Interviewer: The target is the anti-CBASS protein Acb1: MHKQQNNGTYAAVKFTAATLDMLQDMQRELQLFEPVPRDKLHSTICFSRVNIPYAAINESRFIGTTGELEIFEHNGKRALVLLLESDYLKERHKYSRILGATYDFDEYRPHITLAYDIGARAKPGYHTRGLPVEISHEYSEDLDLNWKP

The starting nanobody is: QVQLVESGGGSVQAGGSLRLSCVASGDTSSLQIYGWFRQAPGKEREGVAALFDSERATYYADSVKGRFTVSLDNAKNTVYLQMNSLKPEDTALYYCAAQKLDKPRSISVSSFDYWGQGTQVTVSA

Computed backbone of the complex, before any changes:
Amino acid sequence: MHKQQNNGTYAAVKFTAATLDMLQDMQRELQLFEPVPRDKLHSTICFSRVNIPYAAINESRFIGTTGELEIFEHNGKRALVLLLESDYLKERHKYSRILGATYDFDEYRPHITLAYDIGARAKPGYHTRGLPVEISHEYSEDLDLNWKP
Amino acid sequence: QVQLVESGGGSVQAGGSLRLSCVASGDTSSLQIYGWFRQAPGKEREGVAALFDSERATYYADSVKGRFTVSLDNAKNTVYLQMNSLKPEDTALYYCAAQKLDKPRSISVSSFDYWGQGTQVTVSA
């Protein structure tokens, strides 16, 4: 009989070495316990529960600047994130929505997760705004939402 | 590098509730998805719930949607499965599972790298 496949779409950006260096300097200055590793630093554009024909842009570019630190709380986890001031990321997220992407939250807030959980620690008061952010490229991949292969 | 240990199973009458716990130890920062699976006698292991850690998204099997809730307490490195309105067909050995960051995101049973030993849930009519 017909077999239904459940696939979603993931899209994100990777950063240039210079931007990764800046982010790691920031992680060190913040004295984060278990910071997100260099090769896992990213910013998500799209996490869609339905598959869309997302065309990733394979170009290096400046996308904006760093913003404030924030804490994103979900399911008992207090992630420390660096907000990004990026019209580029907002427009790429909007592009995905026009293609029919779903989004689980009310508002898309471009960001980089610096630490997955800071526990009960207060948000650091370190000044993080205004540093240039350069990506090396976007990438996209399928999300496999089928319990069985 | 990662060990998962389930607890909280037991026997309950239909309509009751149980909360399963799964304590993760080791290199838990390398994980991207936690999953709950179950296997009833004579049946294949089936997916129940998944939690995408970084995106904070959850996904449920249709048979448990609205009754079960998966959550994560990072301070305790513990994944929970809250099971409400239990039915006899929920009787199974329940497994906690986790997927490493080193691959595309998948909730398929074959994509999970680490597994617990299971905890038995028995629901009587």

Designer: All structures and outcomes here are computed predictions, not measurements.

Interviewer: The first trial makes L51->F and S108->I in the binder. L51 grazes target N75, and S108 shares a backbone hydrogen bond with target N146. How would binding shift?

Designer: It would likely weaken, so the starting design remains the current lead. F51 finds no steady contact. I108 lies against target D144, K148 and P149 but loses the backbone bond, which may matter more than the added packing.

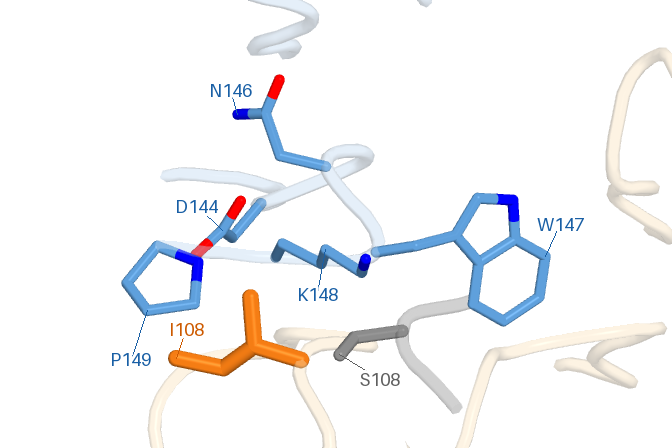
S108->I beside target D144 and N146 to P149, with the old side chain gray, the new one orange and target residues blue. Throughout, dashed lines are the polar contacts of just the one model drawn; a bond that most other predictions lack is treated as absent in the text.

Interviewer: Binder S54 brushes target H42, while R56 rests on target H74 and makes a backbone hydrogen bond to it. Any benefit from S54->E with R56->G?

Designer: Yes, a predicted benefit, and this becomes the current lead. E54 hydrogen-bonds to target H42 and meets Y116, G56 keeps the backbone bond, and binder N74 gains a hydrogen bond to target D117. Glutamate's longer reach plausibly helps.

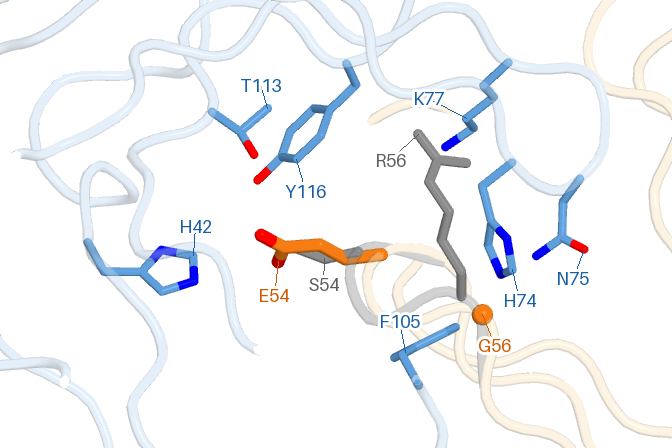
R56->G and S54->E near target H42, H74 and Y116.

Interviewer: Binder E54 now engages target H42 and Y116, and V109 pairs backbones with target W147. Is E54->S with V109->I predicted to strengthen or weaken binding?

Designer: Predicted to weaken it. I109 keeps the pairing, but S54 only skims target H74. Losing glutamate's contacts is the likelier cause.

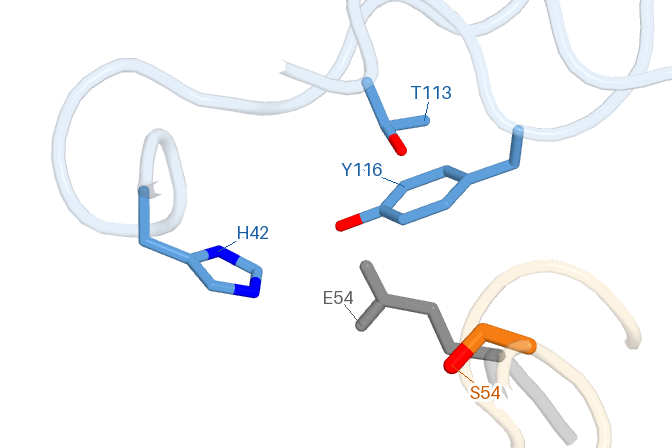
E54->S near target H42, T113 and Y116.

Interviewer: Binder P104 hardly reaches target E141, and S108 bonds to target N146. Do P104->R and S108->L make a stronger partner than the current lead?

Designer: No, a weaker one, as modelled. R104 has no steady contact. L108 keeps its bond and lies along target N146 to P149, but binder V109 loses its backbone bond and E54 leaves target Y116. Bulk at 108 may disturb the fit against this target loop.

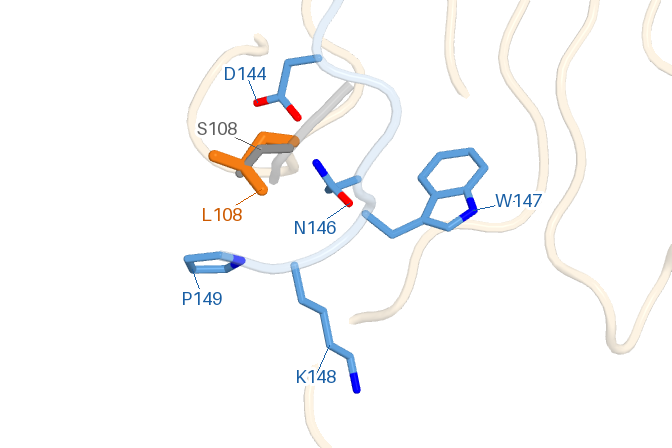
S108->L beside target D144 and N146 to P149.

Interviewer: Binder F52 sits against target F47 and L145, and E54 engages target H42 and Y116. Binder R105 touches target Y10 and L143, salt-bridges E141 and pairs backbones with D144. What is expected from F52->L, E54->N and R105->Y?

Designer: Probably much diminished binding. L52 loses target L145, N54 trades target H42 for a backbone bond to H74, and Y105 loses target Y10 and the salt bridge. A smaller hydrophobic group and a missing positive charge could both contribute.

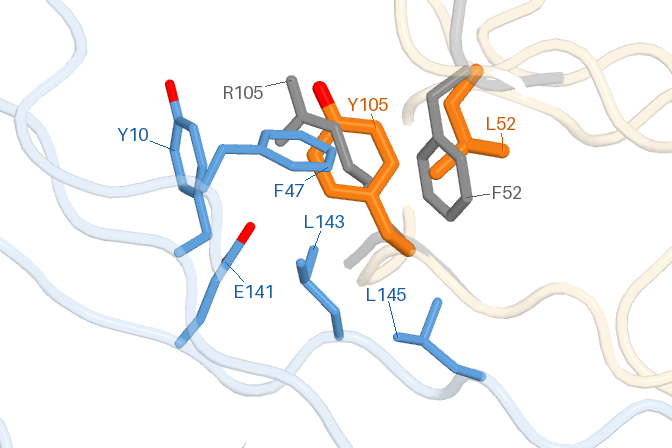
R105->Y and F52->L near target Y10, F47, E141, L143 and L145.

Interviewer: Binder E55 and A57 both lean on target F47, and P104 grazes target E141. How would binding shift with E55->M, A57->H and P104->N?

Designer: It would likely weaken. M55 moves to target F72, F105 and H111, H57 adds target D104 and F105, and N104 settles against target E141. Binder D53 loses its salt bridge to target K77, but with so much gained, the contacts don't clearly explain the result.

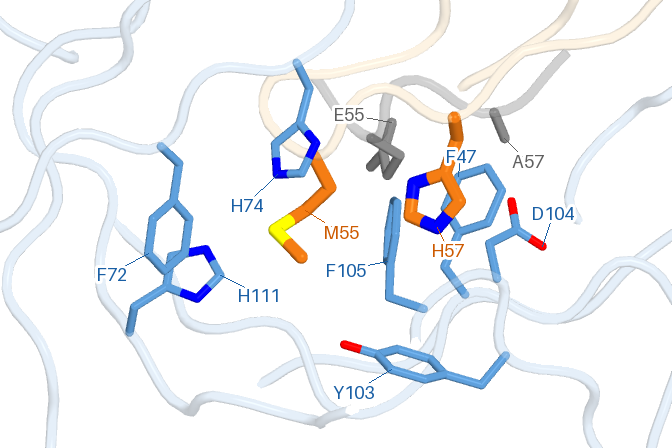
E55->M and A57->H among target F47, F72, D104, F105 and H111.

Interviewer: Binder G56 has a backbone bond to target H74. Binder Y59 hydrogen-bonds to target N6 and covers L145 and W147. Any benefit from G56->E with Y59->N?

Designer: No predicted benefit and no harm, so the current lead stays. E56 rests on target H74, and N59 exchanges tyrosine's contacts for a hydrogen bond to target R49. Binder N74 also loses target K77 and D117. Gains and losses may cancel.

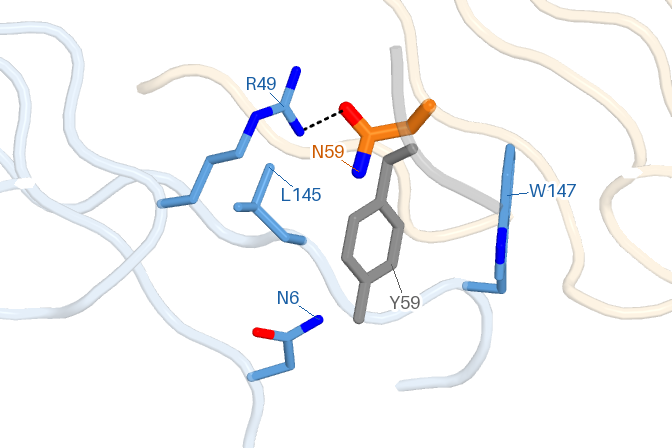
Y59->N near target N6, R49, L145 and W147.

Interviewer: Binder F52 contacts target F47 and L145, and S108 bonds to target N146. Would F52->Y with S108->R strengthen or weaken binding?

Designer: The pair is predicted to weaken it greatly. Yet Y52 keeps both contacts, and R108 keeps its bond while adding a salt bridge to target D144 and hydrogen bonds to K148 and P149. The contacts don't explain this, though a hydroxyl in hydrophobic surroundings or bulk at 108 might be costly.

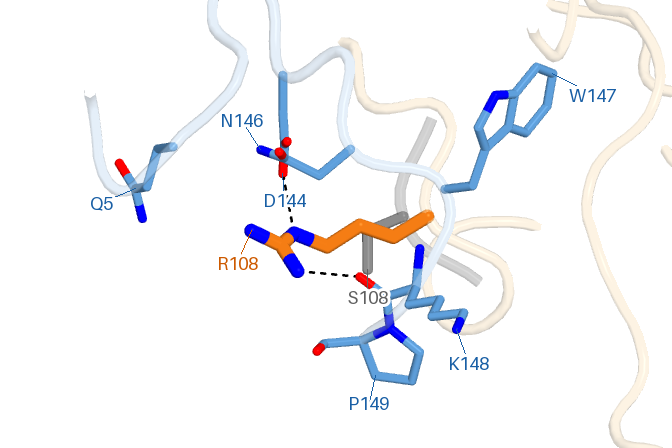
S108->R beside target D144, N146, K148 and P149.

Interviewer: Starting from those same contacts, do F52->N and S108->T give the target a stronger partner?

Designer: No, a far weaker one is predicted. The binder cannot be placed reliably, so there are no new contacts to read. Polar asparagine probably suits the hydrophobic patch poorly, but threonine may share the blame.

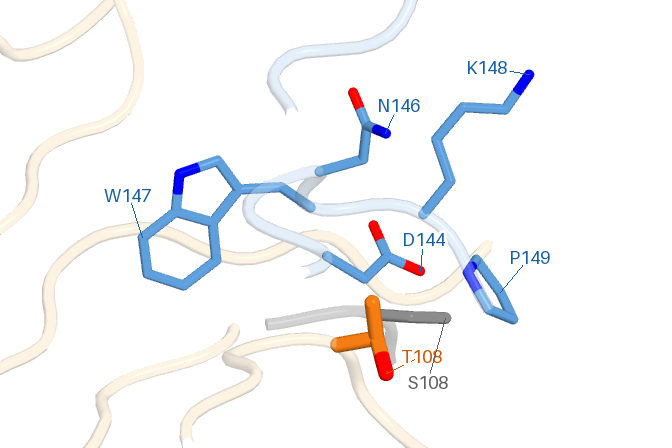
S108->T with target D144 and N146 to P149.

Interviewer: Binder K100 and S111 have no lasting target contact, while V109 pairs backbones with target W147. What is expected from K100->R, V109->E and S111->G?

Designer: Probably unchanged binding, and none is kept. R100 and G111 stay unengaged, and E109 preserves the pairing. A bond made through the backbone can plausibly survive quite different side chains.

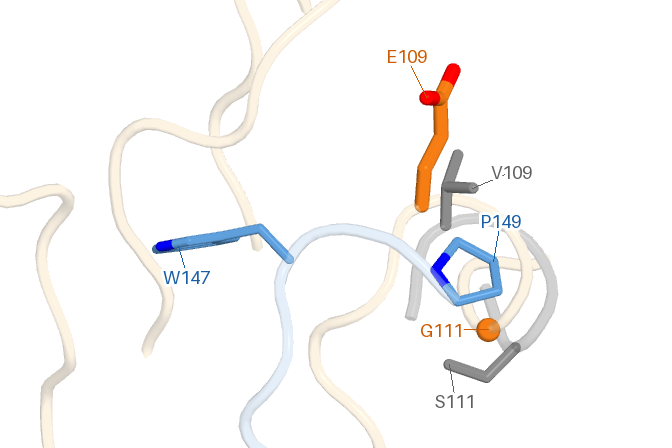
V109->E and S111->G with target W147 and P149.

Interviewer: Binder D53 salt-bridges target K77, and Y59 contacts target N6, L145 and W147. How would binding shift with D53->W and Y59->G?

Designer: It would probably strengthen, and both replacements enter the current lead. W53 lies against target K77 and Y116, with a backbone hydrogen bond to K77. G59 merely brushes target R49 and W147. Tryptophan's broad ring likely outweighs the lost contacts, though its effect isn't isolated.

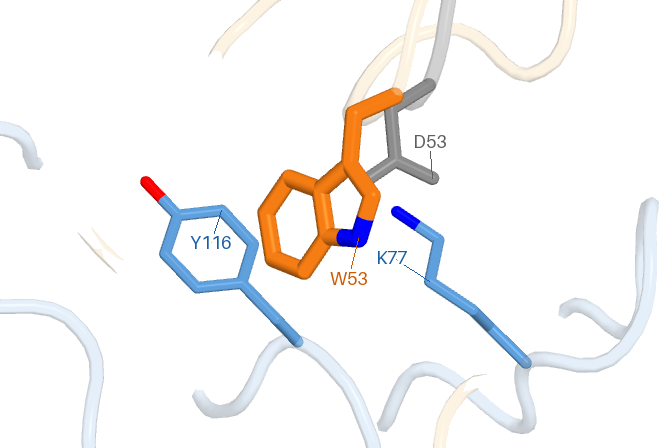
D53->W beside target K77 and Y116.

Interviewer: Binder P104 now skims target D142, and S106 nestles against target D144, hydrogen-bonding to it. Any benefit from P104->V with S106->K?

Designer: None. The pair is a large predicted liability, leaving no trustworthy bound arrangement. Despite its complementary charge, lysine may not fit where serine's small hydroxyl meets the aspartate.

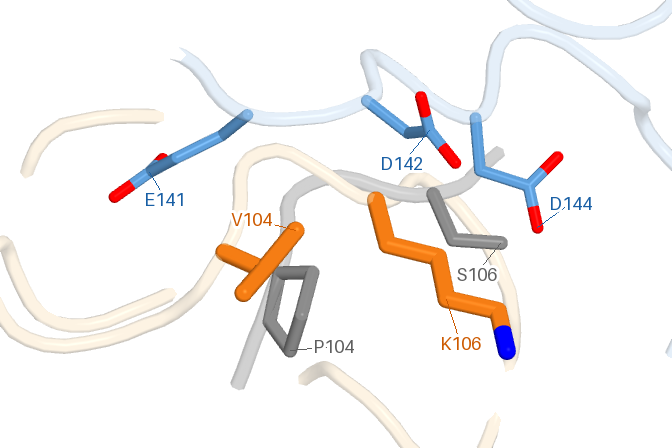
S106->K and P104->V with target E141, D142 and D144.

Interviewer: Binder G56 now makes a backbone bond to target N75, S106 holds target D144, and S110 grazes target P149. Would G56->R, S106->R and S110->R strengthen or weaken binding?

Designer: They are predicted to weaken it sharply, again without a reliable placement. Losing serine at 106 is a shared suspect, but any of these long, charged side chains could interfere.

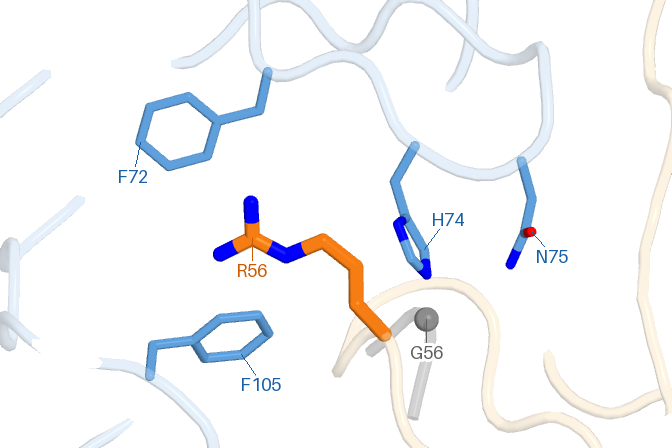
G56->R with target F72, H74, N75 and F105.

Interviewer: Binder S29 has no steady contact, A57 touches target F47, and G59 brushes target R49 and W147. Do S29->L, A57->I and G59->Y make a stronger partner?

Designer: Yes, a stronger one by prediction, and it becomes the current lead. L29 only grazes target E34. I57 spans target F47, D104 and F105, while Y59 regains target N6, L145 and W147. Fuller hydrophobic packing at 57 and 59 is the likely reason.

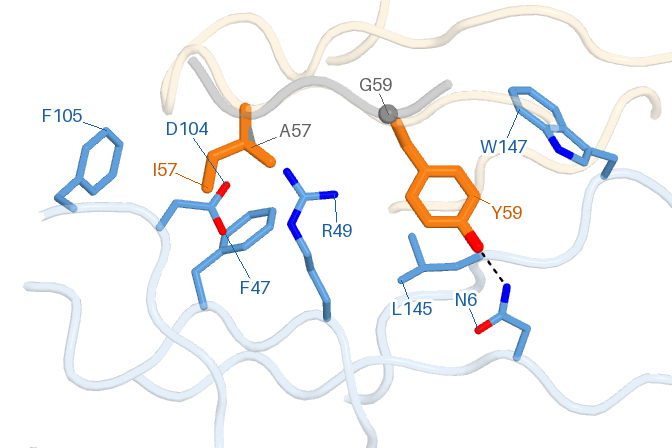
A57->I and G59->Y among target N6, F47, D104, F105, L145 and W147.

Interviewer: Binder Y59 has those contacts back, and S106 hydrogen-bonds to target D144. What is expected from Y59->W with S106->V?

Designer: Probably greatly diminished binding. W59 spreads onto target F47, R49 and L143 but loses the N6 bond, and V106 touches target D144 without bonding. Binder F37 and A50 lose target W147, and binder F52 loses target L145. The larger ring may displace its neighbours, while valine lacks serine's hydroxyl.

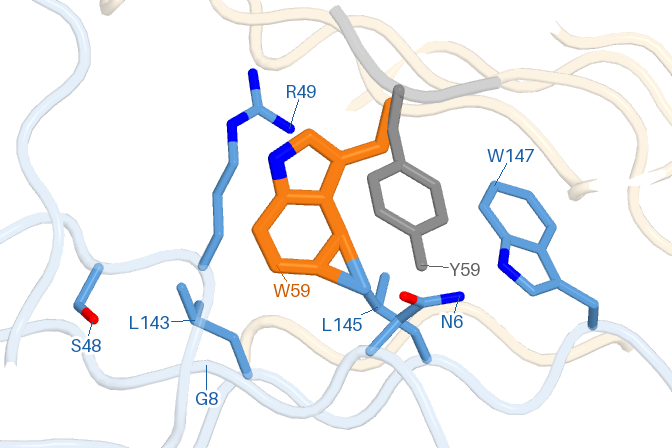
Y59->W near target N6, R49, L143, L145 and W147.

Interviewer: Which design comes out best?

Designer: The one carrying S29->L, D53->W, S54->E, R56->G and A57->I. Its interface is confidently modelled, and it is predicted to bind far better than the start: QVQLVESGGGSVQAGGSLRLSCVASGDTLSLQIYGWFRQAPGKEREGVAALFWEEGITYYADSVKGRFTVSLDNAKNTVYLQMNSLKPEDTALYYCAAQKLDKPRSISVSSFDYWGQGTQVTVSA

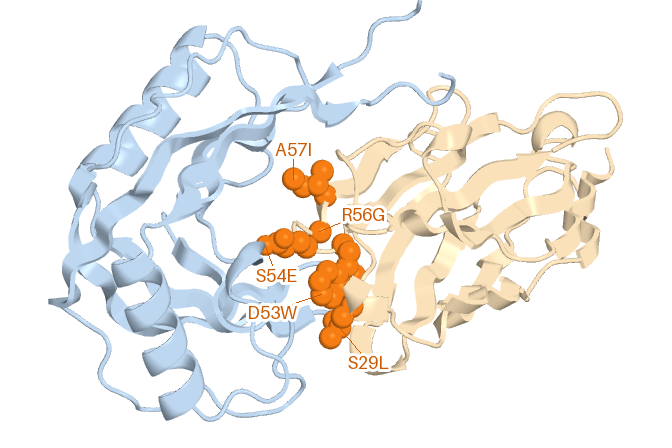
The whole final complex, with the target pale blue, the binder pale orange and side chains that differ from the start as orange spheres.

Interviewer: What does this target want from a binder?

Designer: The predictions favor hydrophobic cover over target F47, L145 and W147, supplied by binder F37, A50, F52, I57, Y59 and I107. They also favor a broad aromatic at binder 53 and glutamate at 54 against target K77 and Y116, with glycine at 56.

Binder R105 and I107 to V109 pair backbones with the target loop at D144, N146 and W147. There the predictions favor keeping arginine at 105 and small serines at 106 and 108. They argue against enlarging those serines, replacing F52 or putting tryptophan at 59, although each such replacement comes with others, so individual blame is uncertain. Extra contacts alone do not ensure better predicted binding.